Student: The target is a helix-turn-helix transcriptional regulator from Allomuricauda, possibly a single domain of it: MADKRSIETFQDVATYLKEWRKGNNISQEEFSRFAKVQRTWYSKIERGQAENITLNSLLKLLNEMGCELVIKDTHA

The starting binder is a nanobody: QVQLQESGGGLVQAGGSLKLSCTASGLGFKILSMGWFRQIARKKREFVASIKVRDGSTNYLDSVKGRFIISRDDAKNTLYLQMNSLKPEDTAVYYCAAIAINIGVIIRISHIYWGQGTQVTVSS

Backbone model:
């Protein structure tokens, strides 16, 4: 269920969210109501439409899901 | 890992009240939020109410606002749904749900856990 995934674009975040939600047998309508976010806003995120999301709002959503973003130093 | 057990369902006359309980048990988990969904016959499962553990904020389906009250006893890991002014259209199987993570392990794993459901029947 939870795993680590390299992020190159917002679409990678969108894909992860969709897979996490579907893996937990919950619809977009149900999850958005449970998490107290607008369904249309959440639906746009799962479609990879980043123009309507701030970093703060994404981090808040991920924290409520029990997920996190990790920044790795790759100076090698 | 997390097991959810609902109780408190039953048959009640319209206008009556019921209180549902959902106890979370298991080892090595932290609950982030809990809520109630319901399955009305021949309809899609729908959200009823939720509560966030961190700050206690709640959310309700519009048609139950003012009639249903969600609450949680942190010490008992128990979620409640006080259902007042019940109507026949509230008849459903009610499911407890929780978002939880494993603690004390190297890999953090997040899931939504579901209970088995408890039947609420409201007679007219």
């Amino acid at each position: 269920m939870a795993d680590k995934r390299s992020i190159e674009t917002f679409q990678d975040v969108a894909t992860y969210l969709k897979e996490w939600r579907k893996g937990n047998n919950i619809s977009q309508e149900e999850f958005s109501r449970f998490a107290k976010v607008q369904r249309t806003w959440y639906s746009k995120i799962e479609r990879g439409q980043a123009e309507n999301i701030t970093l703060n709002s994404l981090l808040k959503l991920l924290n409520e899901m029990g997920c996190e973003l990790v920044i790795k130093d790759t100076h090698a | 890992q997390v097991q959810l057990q609902e109780s408190g369902g039953g048959l009640v006359q319209a206008g009556g009240s019921l209180k549902l309980s959902c106890t979370a048990s298991g080892l090595g988990f932290k609950i982030l939020s809990m809520g109630w969904f319901r399955q009305i016959a021949r309809k899609k499962r729908e959200f009823v109410a939720s509560i966030k553990v961190r700050d206690g904020s709640t959310n309700y389906l519009d048609s139950v606002k003012g009639r249903f009250i969600i609450s949680r006893d942190d010490a008992k890991n128990t979620l409640y749904l006080q259902m007042n002014s019940l109507k026949p259209e509230d008849t459903a199987v009610y499911y407890c749900a929780a978002i939880a993570i494993n603690i004390g392990v190297i890999i953090r794993i997040s899931h939504i856990y579901w209970g088995q459901g408890t039947q609420v029947t409201v007679s007219s």

How does it sit?

Tutor: A prediction model supplies every structure and outcome here, so none is a measurement. Numbering runs sequentially along each chain, with no antibody scheme.

The binder's F37, F47, S50 and I99 gather around the target's helical F34. Binder I112 and W114 lie against target I26, and CDR3 also reaches target W20, M65 and G66. Salt bridges join binder R45, K52 and R108 to target E30, E64 and E68, respectively.

Student: In CDR1, G35 only grazes target F34. Is G35L likely to hurt the interaction?

Tutor: Yes, it likely does. The model cannot place this mutant with confidence. Leucine may be too bulky so close to the target's ring.

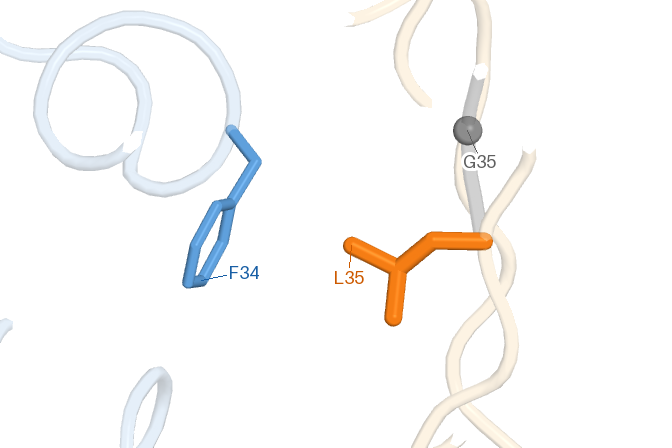
G35L beside target F34, with the old side chain gray, the new one orange and target residues blue. Here and below, any dashes link polar atoms that lie close in one sampled model; the discussion ignores those that don't recur across predictions.

Student: In CDR3, I99 rests on target F34 and M65, I101 meets target G66, and H111 brushes target M1 and N24. What happens to affinity with I99L, I101V and H111K?

Tutor: Predicted affinity rises, and this becomes the current lead. L99 also reaches target W20, while V101 keeps its contact and K111 stays peripheral. Leucine may fit that hydrophobic patch better, but the changes share the credit.

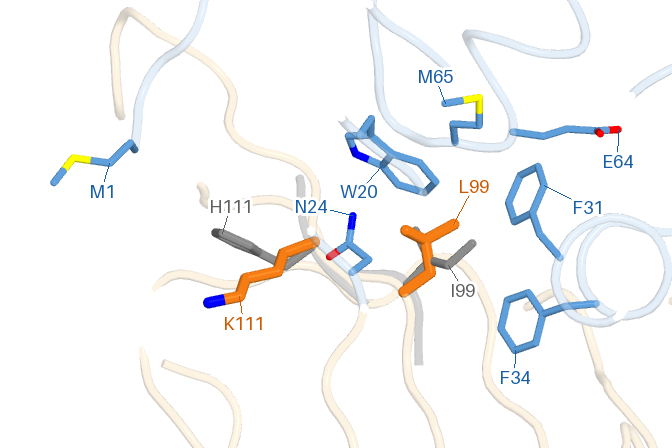
I99L and H111K near target M1, W20, N24, F34 and M65.

Student: CDR2's S50 touches target F34 and hydrogen-bonds to its backbone, while K111 skims target N24. Is S50I with K111Y enhancing, neutral or detrimental?

Tutor: Strongly detrimental, in the prediction. I50 still touches F34 but has no hydrogen bond, and Y111 makes only glancing contact. Binder T58 and N59 lose their bonds to target K36 and R33. Isoleucine may crowd this edge, though neither change is isolated.

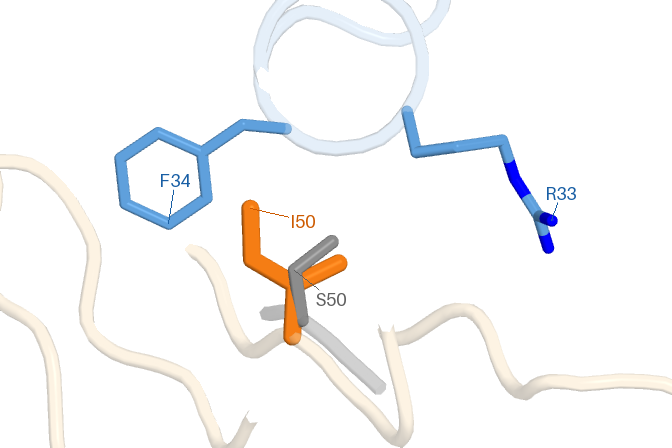
S50I beside target R33 and F34.

Student: CDR3's S110 hydrogen-bonds to target W20 and the M65 backbone. I112 nestles against target W20, N24 and I26, its backbone bonding to N24. What is the effect of S50G, S110A and I112E?

Tutor: Negative, and heavily so, by prediction. No reliable pose emerges. Burying glutamate against hydrophobic side chains is a plausible cause, but the other changes may contribute.

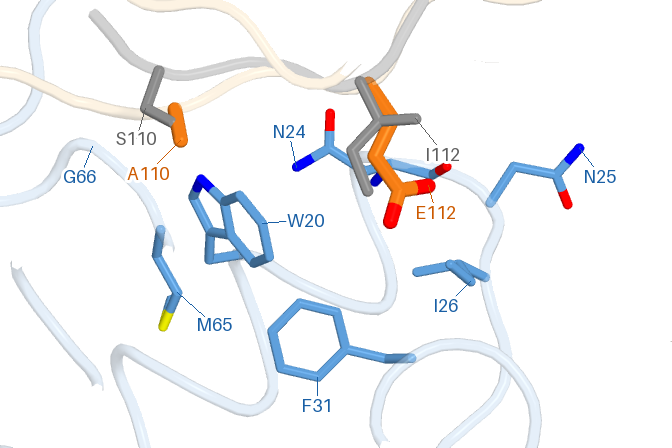
S110A and I112E laid onto the earlier design's pose, near target W20, N24, I26 and M65.

Student: L99 and I112 both lean on target W20. How would you categorise L99N with I112F?

Tutor: Sharply affinity-reducing, the model predicts, with the binder's placement uncertain. Asparagine brings a polar group to a greasy patch, and phenylalanine may overfill its site. Either could be responsible.

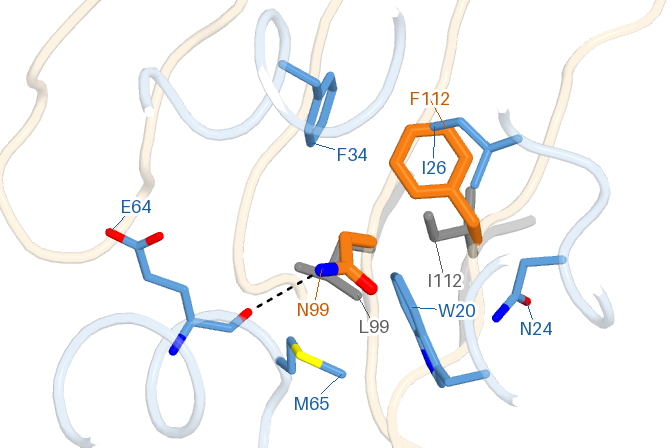
I112F and L99N among target W20, N24, I26, F34 and M65.

Student: G35 and L99 both border target F34, while CDR3's I109 has no steady contact. Do G35Q, L99Y and I109F give a stronger binder, a weaker one or no change?

Tutor: A much weaker predicted binder, without a dependable pose. Every change adds bulk, and crowding around F34 would agree with G35L.

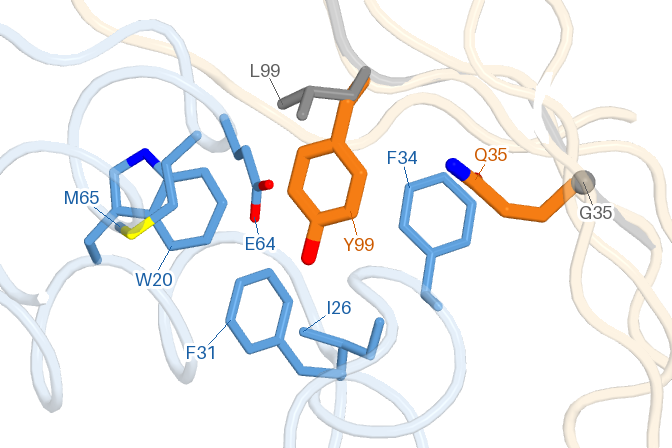
L99Y and G35Q laid onto the earlier design's pose, near target W20, F34 and M65.

Student: CDR2's K52 forms the salt bridge to target E64. Is K52L likely to hurt?

Tutor: No, the predicted interaction stays about the same, and the current lead stands. L52 only brushes target F34, A35 and K36, and binder W114 loses its contacts. Binder R54 takes over the bridge to E64, which may compensate.

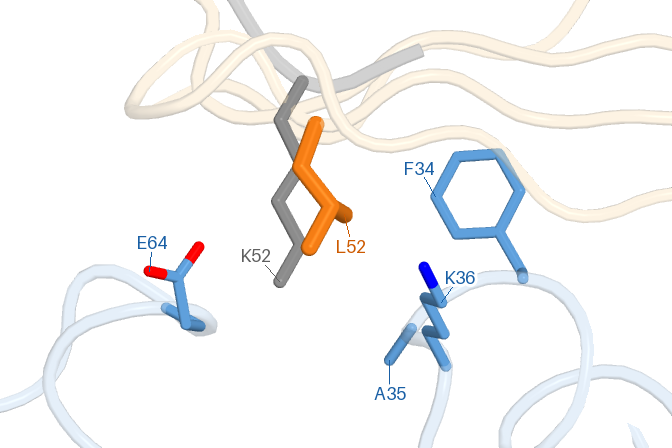
K52L near target F34, A35, K36 and E64.

Student: In the current lead, CDR3's I107 grazes target D3, R108 just reaches target G66 and E68, and S50 still bonds to target F34. What happens with S50D, I107L and R108N?

Tutor: Predicted affinity falls steeply, and no trustworthy pose remains. Both gaining aspartate and losing arginine make the binder more negative, which may suit this glutamate-bearing surface poorly.

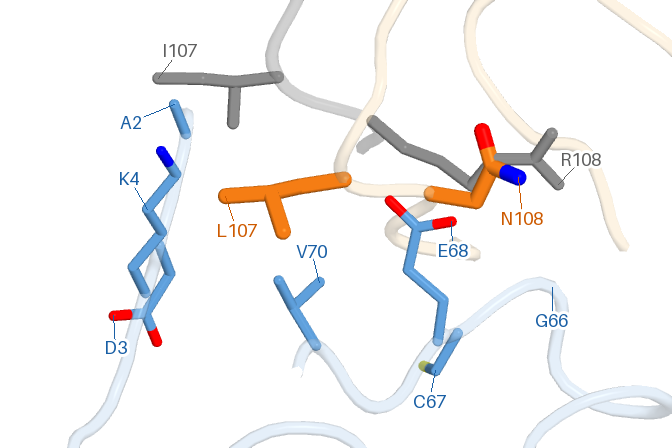
I107L and R108N laid onto the earlier design's pose, near target D3, G66 and E68.

Student: How would you classify S50D alone, replacing only that serine at target F34?

Tutor: Severely detrimental in the model, again with no settled pose. Aspartate probably sits badly beside an aromatic ring and a backbone carbonyl. It could explain the previous mutant by itself, leaving I107L and R108N unjudged.

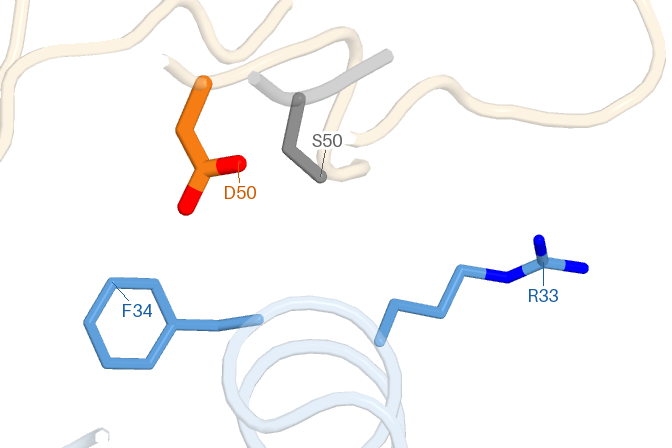
S50D beside target R33 and F34.

Student: S110 lies against target G66, and its side chain bonds to the target's M65 backbone. S110G?

Tutor: Positive, as predicted, and it joins the current lead. G110 keeps the backbone bond to target W20 and pairs backbone to backbone with G66. Binder I107 now rests on target V70, and R108's backbone bonds to target E68. Removing the side chain seemingly lets CDR3 lie closer.

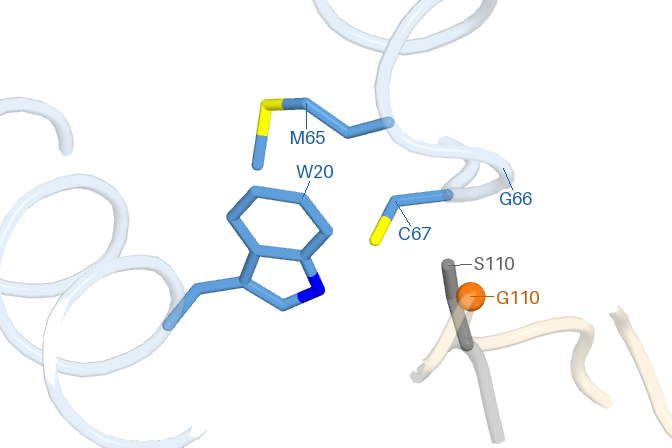
S110G with target W20, M65, G66 and C67.

Student: K52 still bridges to target E64, and L99 covers target F34 and M65. Which category fits K52L with L99P?

Tutor: Predicted to be strongly affinity-reducing, with no convincing pose. K52L was tolerated in the previous lead, so suspicion falls on proline, which shortens the hydrophobic reach and constrains the backbone.

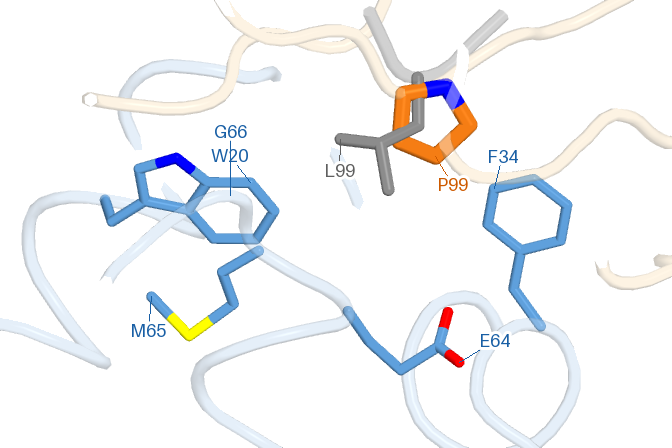
L99P near target W20, F34 and M65.

Student: I112 still sits against target W20, N24 and I26. Is I112L stronger, weaker or no change?

Tutor: A weaker predicted binder. L112 keeps N24 and I26 but trades W20 for target F34. The two residues are the same size, so isoleucine's branching probably fits better.

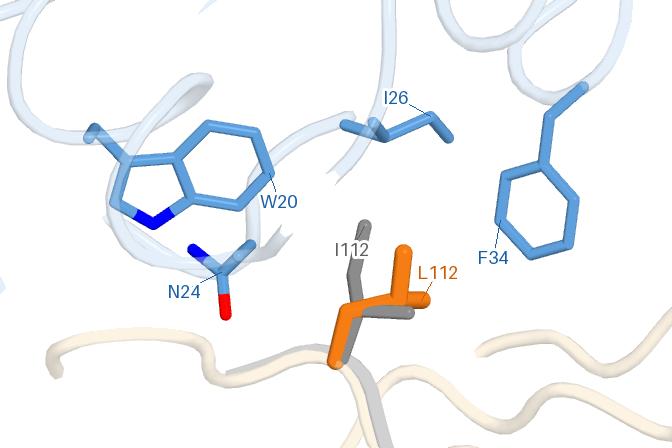
I112L among target W20, N24, I26 and F34.

Student: G35 skims target F34, and S50 bonds to its backbone. Are G35A and S50T together likely to hurt?

Tutor: No, modelled binding is about the same, so the current lead stays. A35 and T50 both touch the ring, while position 50's hydrogen bond and binder F37's contact with F34 disappear. Small additions seem to fit, and that bond looks dispensable.

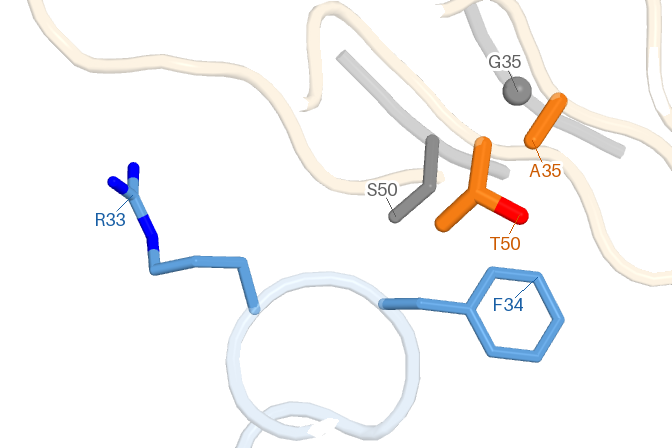
S50T and G35A beside target R33 and F34.

Student: I112 also bonds to target N24 through its backbone. What happens to affinity with I112P?

Tutor: Predicted affinity drops sharply, and the pose becomes uncertain. Proline has no backbone NH to donate and likely cannot reproduce isoleucine's packing.

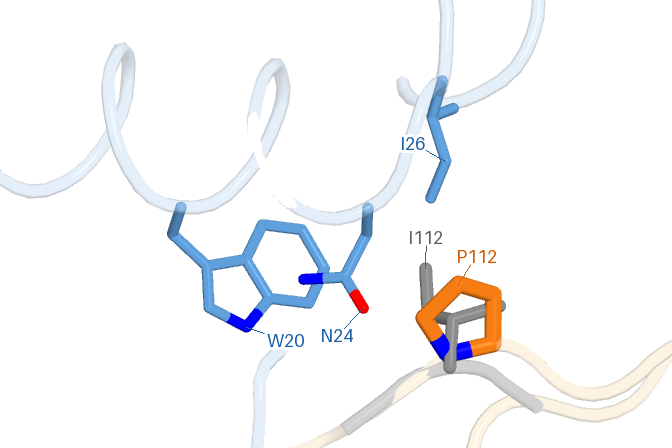
I112P beside target W20, N24 and I26.

Student: G35 borders target F34, K52 pairs with target E64, and G110 bonds to target W20 and G66. How would you classify G35H, K52R and G110Q?

Tutor: Highly detrimental, the model suggests, and it finds no firm placement. Arginine keeps the charge, so bulk at the two glycines seems the likelier cause, though nothing isolates it.

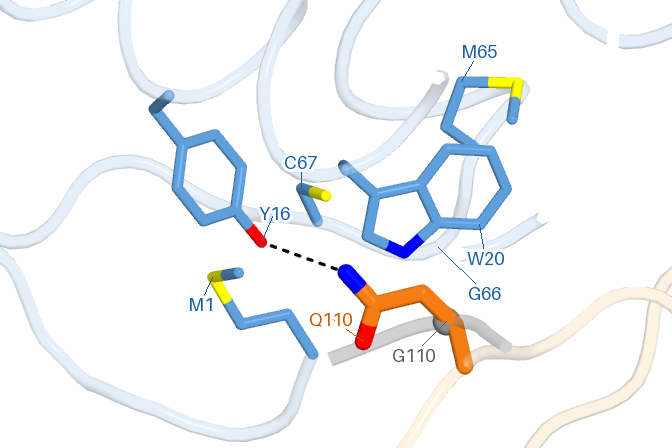
G110Q near target Y16, W20, M65 and G66.

Student: CDR2's V53 has no lasting target contact. V53A?

Tutor: Neutral, by prediction, so the current lead is unchanged. A53 makes no steady contact either, which presumably explains the indifference.

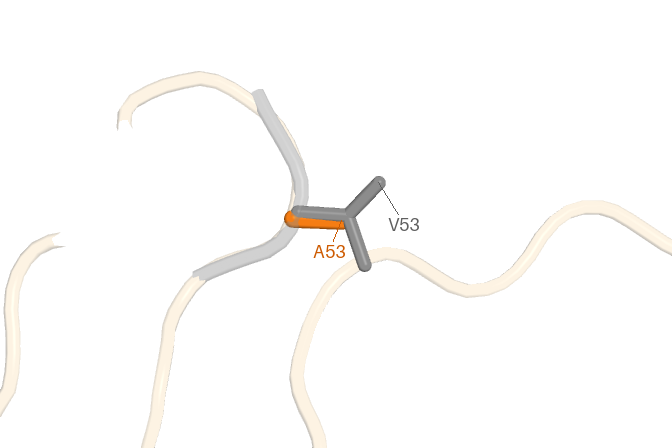
V53A, with no target residue near enough to draw.

Student: I107 now lies along target K4, E68 and V70, and G110 hugs target G66. How would you categorise I107V with G110M?

Tutor: Markedly affinity-reducing in the prediction, with no credible pose. Methionine may push the paired backbones apart, although the shorter valine could also cost contact.

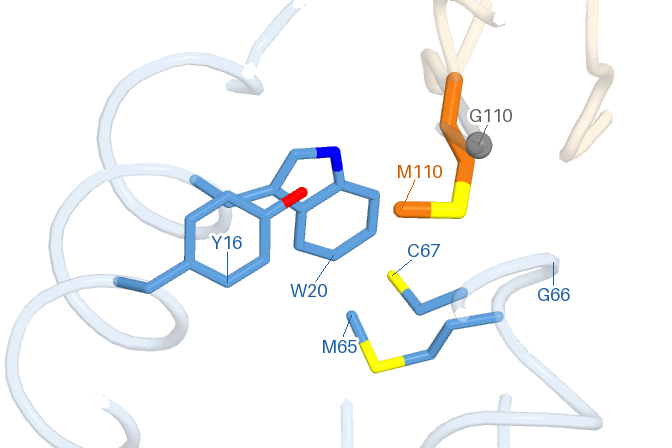
G110M near target Y16, W20, M65 and G66.

Student: CDR1's S33 touches target F34, and I109 now rests on target D3. Stronger, weaker or no change for S33K with I109Q?

Tutor: A stronger predicted binder, which becomes the current lead. K33 bonds to the F34 backbone as S50 lets go of it, and forms a salt bridge with target E64. Q109 hydrogen-bonds to target Y16 and the A2 backbone, and touches target C67. Both changes seem to find polar partners, so neither takes sole credit.

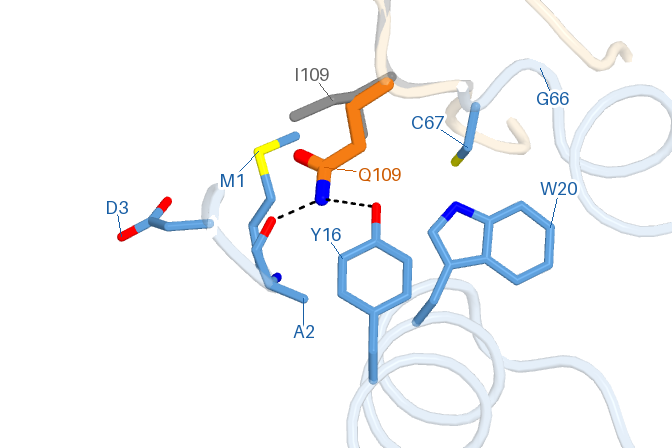
I109Q with target A2, D3, Y16 and C67.

Student: Q109 holds those bonds, and G110 now pairs with the backbones of target M65 and G66. Are Q109P and G110S likely to hurt?

Tutor: Yes, predicted binding suffers greatly. P109 merely rests on target D3, and binder R108 loses its bond to target E68. S110 bonds to target W20 and M65, but the backbone pairing is gone. This undoes features of earlier gains, and proline may also distort the loop.

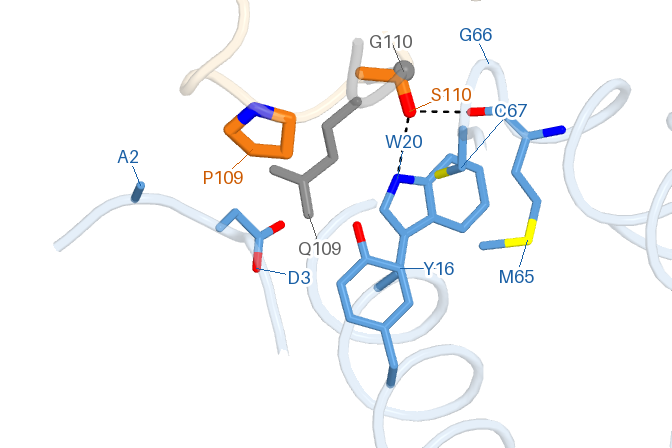
G110S and Q109P near target A2, D3, Y16, W20, M65 and G66.

Student: Which design comes out best overall?

Tutor: The one carrying S33K, I99L, I101V, I109Q, S110G and H111K: QVQLQESGGGLVQAGGSLKLSCTASGLGFKILKMGWFRQIARKKREFVASIKVRDGSTNYLDSVKGRFIISRDDAKNTLYLQMNSLKPEDTAVYYCAALAVNIGVIIRQGKIYWGQGTQVTVSS

It has a confidently modelled interface and is predicted to bind far better than the start.

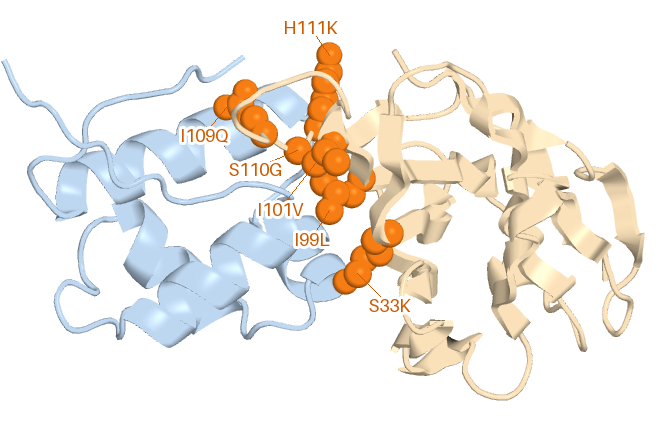
The final complex, with the target pale blue, the binder pale orange and side chains that differ from the start as orange spheres.

Student: What does this target want from a binder?

Tutor: The predictions favor hydrophobic cover for target F34, M65, W20 and I26, supplied by binder F37, F47, L99, I112 and W114. Shape matters at 112, where isoleucine beats even leucine. They favor small, uncharged residues at binder positions 35 and 50, and glycine at 110, where CDR3 meets the target's backbone.

Around that core, they favor positive side chains facing target E30 and E64, as binder R45, K33 and K52 provide, and glutamine at 109 toward target Y16, though K33 and Q109 appear only together.

They argue against leucine at 35, aspartate at 50 and proline at 112. With less certainty, since those changes come in groups, they also disfavor long side chains at 110 and polar residues or proline at 99.